Side-chain changes in a minibinder against a bacterial heme NO binding protein

The surface that the binder covers on its target, a bacterial heme NO binding protein, is a largely hydrophobic stretch of helices and loops, interspersed with charged residues. The binder has 67 residues and three helices. All structures and binding effects described here are computed, not measured.

Target: MKGIVFNFLEDVVSNRFGDDTWDDILEDAQVEGVYTTLGNYPDDELFKIVSAASKILHMPCQEVIRFFGQNSIPLMATAHPEFFSAHGNTRAFILALNTIIHPEVRKLYPDAQVPVFEFDTSSSNQLIITYSSPRKLCRFAQGLIEGTAAYFGETIELQHLACMQQGDPACILQVVFSTTSDQKEGK

Starting binder: GRPNKMAIAMFLGMIPDEKMREELFERFTKGFSPEEREKVREYYEFFYGGFYESDELERLEEEEASQ

In silico complex, binder last:
Amino acid sequence: MKGIVFNFLEDVVSNRFGDDTWDDILEDAQVEGVYTTLGNYPDDELFKIVSAASKILHMPCQEVIRFFGQNSIPLMATAHPEFFSAHGNTRAFILALNTIIHPEVRKLYPDAQVPVFEFDTSSSNQLIITYSSPRKLCRFAQGLIEGTAAYFGETIELQHLACMQQGDPACILQVVFSTTSDQKEGK
Amino acid sequence: GRPNKMAIAMFLGMIPDEKMREELFERFTKGFSPEEREKVREYYEFFYGGFYESDELERLEEEEASQ
């Protein structure tokens, strides 16, 4: 695992909860916590930090992973705004993955070695994302989508239609984009 | 059209096999400047770390459910 992963985790925690919280997490995880961006570190240090953060922040581990995905986006956008400037909204940004996964890539790796994405784009106010993988990627992916929506100033509702309830290797995410609506009826 | 650097980084981060990641990295970043390639690599390493947790997340959820 590259040190940059841990540097992002530190920045996310310190920005939200302060440096003392990050120090408490490192102490509970029993790791030295000295990470240089280009350094290589044992993968299990990430697990130890996530488990410690779960205890200290009073969040299930899956919510910690979602939190990291969500709060990493504004840090990336501040450091490298050019990565986001090509798209005007979250829907377009997510659909950019569809342009990467094309027949040429599938010819190189004909078996299920690469993620396969399917997008239901039939409604302009939602996106249904199906990705087929031997592993569930749902929590981090959810966080990334939520963080991207916040970056573009968009309100979304995100539901897991398949991977949380059935244990299937496929994840199905429904993302509903709320626009400003005069039909909101909260009286 | 023009490949989105963040979409490249996210996609590469989902691939568990290192040889496959490096081969696709070279394909997707062909013609990028050295500075652009470094930025893409930096972020795909971050996404790889976040997606590493897919196996650990499933294991931890099973442990919580069995409490």
């Amino acid at each position: 695992m590259k040190g940059i992963v841990f540097n992002f985790l530190e920045d996310v925690v310190s920005n939200r909860f302060g440096d003392d919280t990050w120090d408490d997490i490192l102490e509970d995880a029993q790791v030295e916590g000295v990470y240089t961006t280009l350094g290589n570190y044992p993968d299990d240090e990430l697990f130890k930090i996530v488990s410690a953060a779960s205890k200290i922040l009073h969040m299930p581990c899956q919510e910690v992973i979602r939190f990291f995905g969500q709060n990493s986006i504004p840090l990336m956008a501040t450091a490298h705004p050019e990565f986001f400037s090509a798209h005007g909204n979250t829907r377009a940004f997510i659909l950019a993955l569809n342009t990467i996964i094309h027949p040429e890539v599938r010819k190189l790796y004909p078996d299920a070695q690469v993620p396969v994405f399917e997008f239901d784009t039939s409604s302009s106010n939602q996106l249904i994302i199906t990705y087929s993988s031997p592993r569930k990627l749902c929590r981090f992916a959810q966080g990334l989508i939520e963080g991207t929506a916040a970056y573009f100033g968009e309100t979304i509702e995100l539901q897991h239609l398949a991977c949380m309830q059935q244990g299937d290797p496929a994840c199905i995410l429904q993302v509903v984009f709320s626009t400003t609506s005069d039909q909101k009826e909260g009286k | 059209g023009r490949p989105n650097k963040m979409a490249i980084a996210m996609f590469l981060g989902m691939i568990p096999d290192e040889k496959m990641r490096e081969e696709l990295f070279e394909r997707f970043t062909k013609g990028f400047s050295p500075e652009e390639r470094e930025k893409v690599r930096e972020y795909y390493e971050f996404f790889y770390g976040g997606f590493y947790e897919s196996d650990e997340l499933e294991r931890l959820e099973e442990e919580e459910a069995s409490q």

Each variant is compared with the parent sequence, meaning the best design so far. Changes always refer to binder residues.

1. For the M6R+I15M+F47A+F51Y variant, predicted binding deteriorates sharply. In the parent, M6 in helix 1 lies against the target's M76, F83, F84 and F93, while F47 and F51 in helix 3 share the target's F140 and L144. Loop residue I15 is peripheral. The variant has no reliable pose to inspect, but adding a charge and removing a ring in such greasy surroundings are plausible causes.

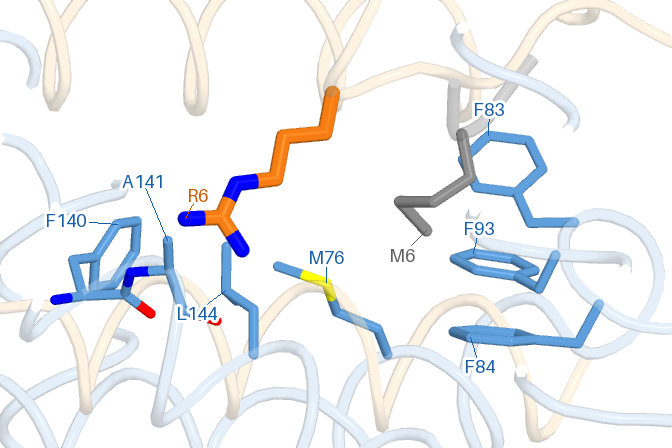
M6R, with the variant laid onto the earlier pose, near target M76, F83, F84 and F93; old side chains are gray, new ones orange and target residues blue. These views use one predicted model apiece and draw its polar contacts as dashes; the text goes by what most predictions agree on, which may be fewer bonds.

2. F46E+E64I destabilizes the modelled complex. Both changes are in helix 3. The binder's F46 lies among the target's F8, S72, M76 and F140, whereas glutamate reaches only target L38, and the pose shifts. I64 gains contact with the target's C61, Q62 and Q165. Replacing a well-packed ring with a charge probably outweighs that gain.

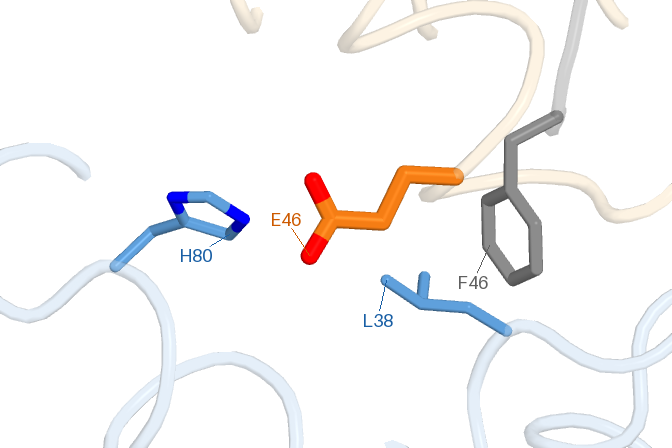
F46E, with the old binder laid onto the new pose, near target L38 and H80.

3. For the E23R+F51M variant, predicted affinity stays about level. In helix 2, arginine loses the hydrogen bond that E23 makes to the target's Y109. M51 keeps the target's L137 and F140, gives up L144 and adds a backbone hydrogen bond to R135. A flexible hydrophobic side chain seems able to replace the ring here.

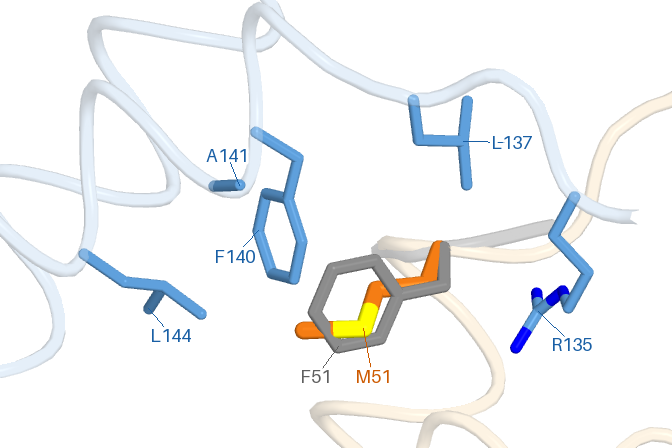
F51M near target R135, L137, F140 and L144.

4. In terms of predicted binding, F11K+E53R+L60V+E64D is neither a clear gain nor a loss. In helix 1, K11 gives up the ring's contacts with target I100 and F117, but keeps I101 and hydrogen-bonds to the L97 backbone. In helix 3, R53 trades the target's L46 and I65 for M1 and a salt bridge to D43, while V60 and D64 make no lasting contact. New polar bonds may offset the lost packing.

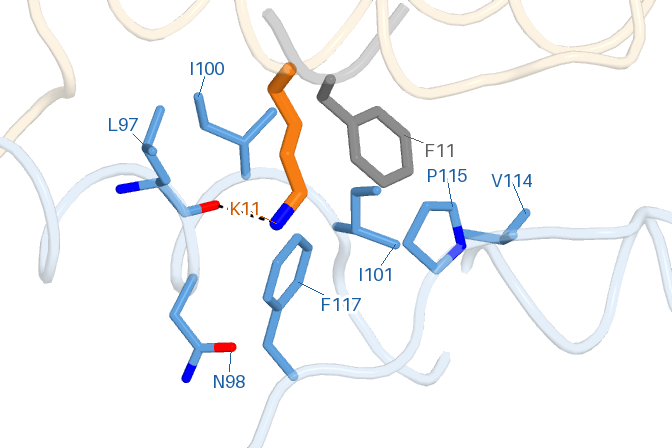
F11K near target L97, I100, I101 and F117.

5. According to the prediction, K39L+F51L+Y52S+E61R binds much like the parent sequence. Along helix 3, L39 still meets the target's H80 and F83 but cannot form the lysine's salt bridge to E82. L51 keeps target F140 and trades L137 and L144 for L9, L46, I65 and F68. S52 loses target D43, and R61 rests on target Q62. Contacts appear to be redistributed without net benefit.

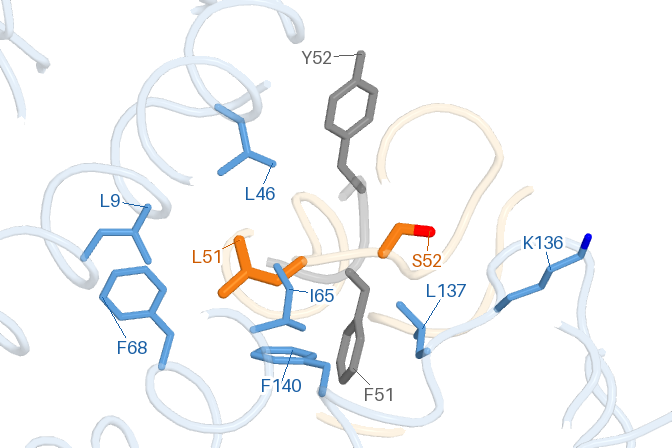
F51L+Y52S, with the old binder laid onto the new pose, near target L9, L46, I65, F68, L137 and F140.

6. In the E45K+Y48S+E56D+E58V variant, predicted recognition of the target is poorer than in the parent sequence. Within helix 3, E45 touches the target's K2 and E58 grazes K136, and neither replacement holds a contact. S48 gains a backbone hydrogen bond to target R135, and D56 stays on target F47. Removing acids near target lysines may hurt, as may the binder's R21 now approaching the like-charged target R135.

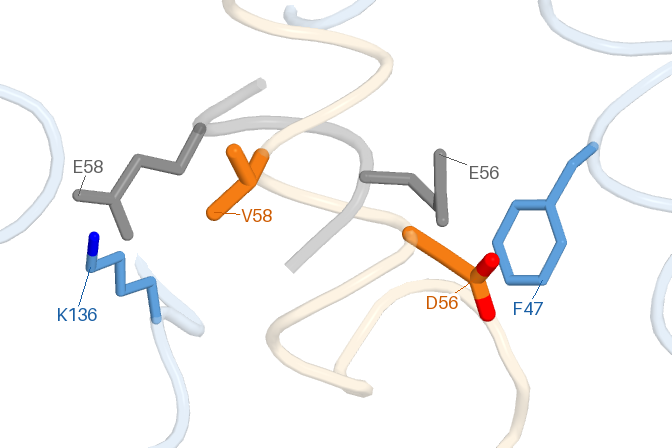
E58V+E56D near target F47 and K136.

7. For the K39R+F51M+S54E+E61K variant, binding probably persists about unchanged. In helix 3, S54 touches only the target's L137, while E54 hydrogen-bonds to Q165 and to the backbone of C138, R139 and F140. However, R39 lacks the salt bridge to target E82, M51 again loses target L144, and K61 only brushes target Q62. Gains and losses may cancel, so extra hydrogen bonds do not guarantee a better design.

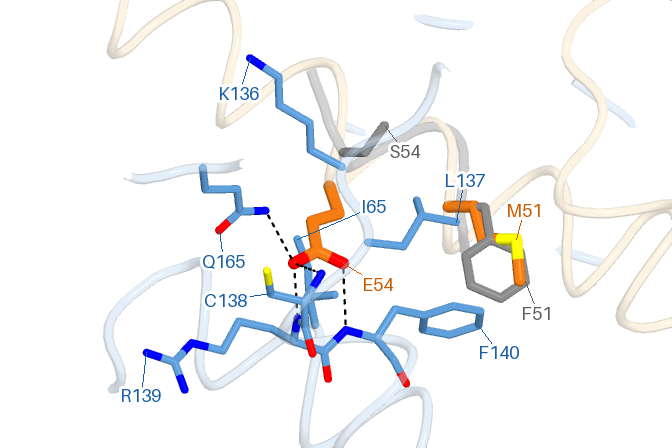
S54E+F51M near target I65, L137, C138, R139, F140 and Q165.

8. Y43T+E45D leaves the modelled complex about as stable as before. In helix 3, threonine keeps the tyrosine's contacts with the target's M76 and F83, but loses F8 and the hydrogen bond to H80. D45 remains beside target K2. The large ring and its hydrogen bond thus seem dispensable in this setting.

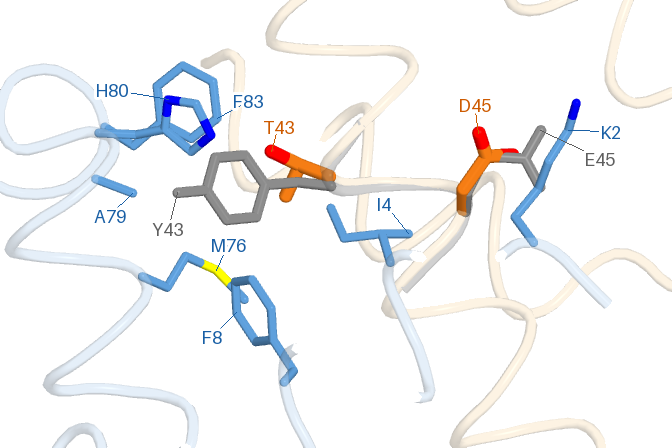
Y43T+E45D near target K2, F8, M76, H80 and F83.

9. For the M14E+F28Q variant, predicted affinity falls steeply. M14, in helix 1, sits against the target's P115, F117 and L137, and F28, in helix 2, covers target I100 and V105. No dependable pose emerges for the variant. Both changes put polar groups on nonpolar surface, where shedding water is likely to be costly, but their effects cannot be separated. The starting design is still the parent.

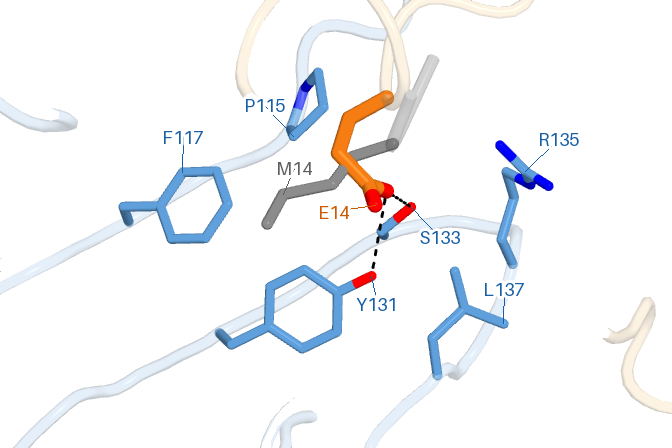
M14E near target P115, F117, R135 and L137.

10. In terms of predicted binding, L24F+G50M is a large improvement over the parent sequence. In helix 2, F24 retains the target's V105 and Y109 and adds L108. In helix 3, G50 has no side chain and hardly reaches target F140, whereas methionine contacts L9, L46, F68 and F140. Filling unused hydrophobic space is the likely explanation, though neither change is tried alone. Both are carried forward.

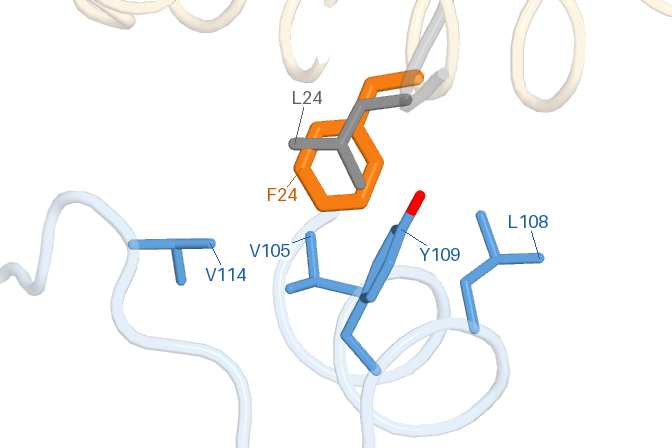
L24F near target V105, L108, Y109 and V114.

11. According to the prediction, N4S+K39R+L60Y+E64Y binds better than the parent sequence. In the loop before helix 1, S4 hydrogen-bonds to the target's F83 backbone and, through its own backbone, to H87. R39 adds a hydrogen bond to target H80. Late in helix 3, Y60 keeps target F47 and adds D44, while Y64, replacing a glutamate with no lasting contact, meets target F47 and K48 and hydrogen-bonds to D44. Tyrosine plausibly suits this mixed surface by offering both a ring and a hydroxyl. All four changes join the parent.

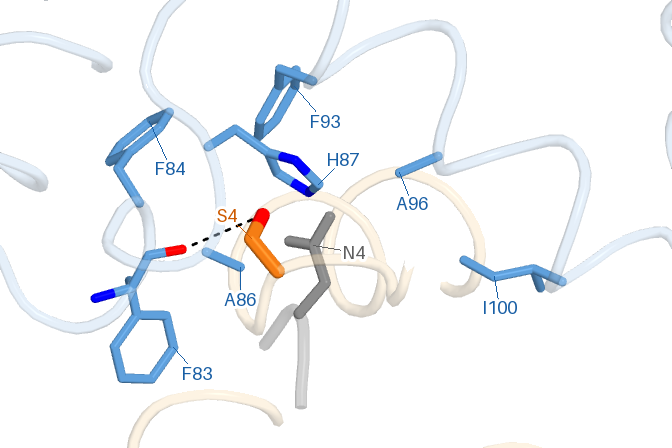
N4S near target F83, F84, H87 and F93.

12. In the E53M+S54D variant, predicted recognition improves over the parent sequence. In helix 3, M53 keeps the target's L46 and F47, losing V50 but removing a charge from nonpolar surroundings. S54 now touches only target I65. Aspartate adds L137, hydrogen bonds to the backbone of R139 and F140, and a salt bridge to R139. An acid suits exposed backbone NH groups beside an arginine, but the similar S54E brings no net gain in variant 7, so M53 or the altered parent may matter too. Both changes are kept.

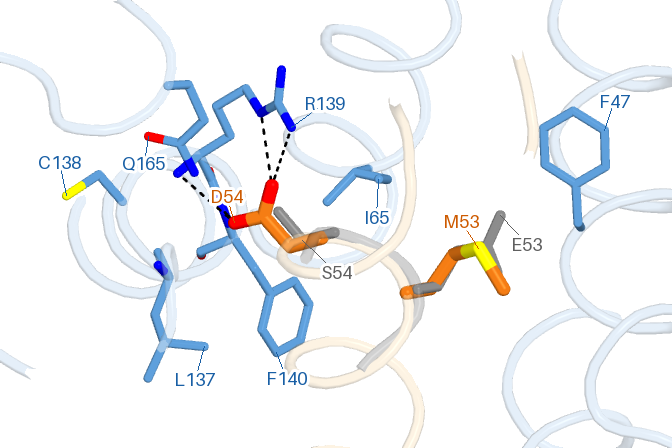
S54D+E53M near target F47, I65, L137, R139 and F140.

13. For the M50I+L57S variant, predicted binding deteriorates greatly. In helix 3, the shorter, branched I50 keeps the target's L9 and F140 and picks up L46, but loses I65 and F68. L57 nestles among the target's F47, C61, Q62 and I65, and serine holds none of them. The binder's M14 also loses target R135 and L137. Thinner hydrophobic packing at two sites probably explains the drop.

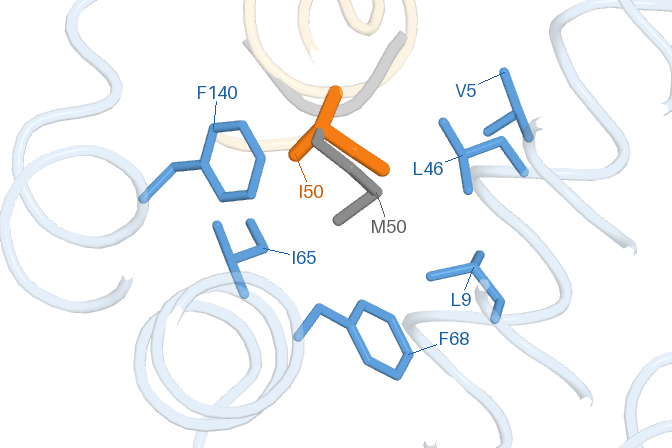
M50I near target L9, L46, I65, F68 and F140.

14. P3D+D54E leaves the predicted stability of the complex about unchanged. In the first loop, D3 loses the proline's packing on the target's I100 and I101. E54 gives up the salt bridge to target R139, but still hydrogen-bonds to the backbone there and adds Q165. Either acid seems workable at position 54, and the parent retains P3 and D54.

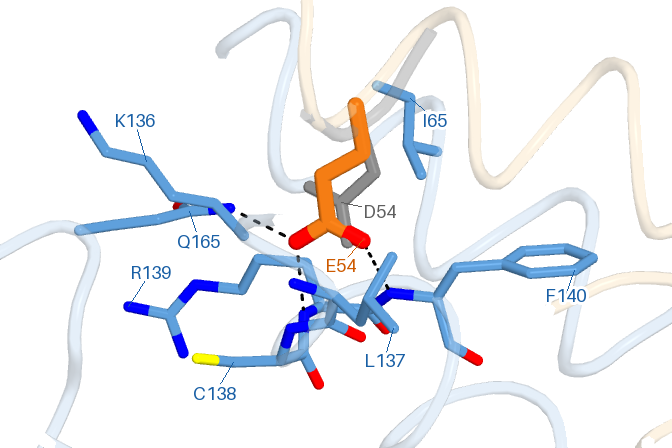
D54E near target K136, C138, R139, F140 and Q165.

15. For the D55H+E61Q variant, predicted affinity stays roughly level. In helix 3, H55 keeps the aspartate's contact with target R135 and a hydrogen bond to the K136 backbone. Q61 touches target F47, as E61 does. Neither negative charge appears essential, and the parent stands.

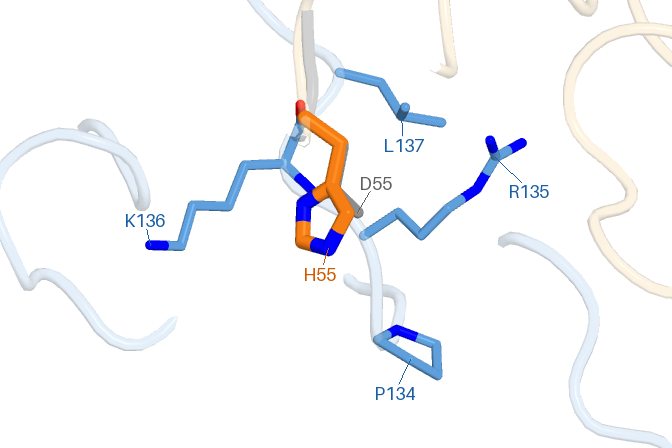
D55H near target P134, R135, K136 and L137.

The best design overall is variant 12, which carries N4S+L24F+K39R+G50M+E53M+S54D+L60Y+E64Y and is predicted to bind far better than the starting design, with a confidently modelled interface.

Final binder: GRPSKMAIAMFLGMIPDEKMREEFFERFTKGFSPEERERVREYYEFFYGMFYMDDELERYEEEYASQ

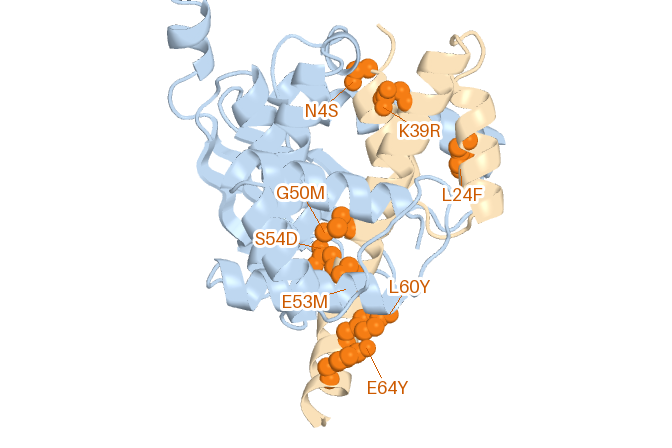
The final complex, with the target pale blue, the binder pale orange and side chains that differ from the start as orange spheres.

The predictions favor broad hydrophobic coverage of this target, although every variant combines changes, so preferences at single positions remain inferences. Helix 3 supplies the core: aromatic rings at binder positions 46 and 47, methionine at 50 reaching the target's L9, I65, F68 and F140, and leucine at 57. Position 51 accepts phenylalanine, methionine or leucine. The binder's M6, M14, F24 and F28 cover further nonpolar patches.

Around that core, the predictions favor methionine at binder position 53, an acid at 54 facing the target's R139 and F140 backbone, and tyrosines at 60 and 64 over the target's D44 and F47. Serine at 4 and arginine at 39 supply hydrogen bonds near the target's H80 and F83. Binder positions 3, 11, 23, 43, 55 and 61 appear more forgiving. The predictions argue against charged or polar side chains at 6, 14, 28 and 46, smaller or shorter ones at 47, 50 and 57, and possibly the removal of acids near the target's K2 and K136.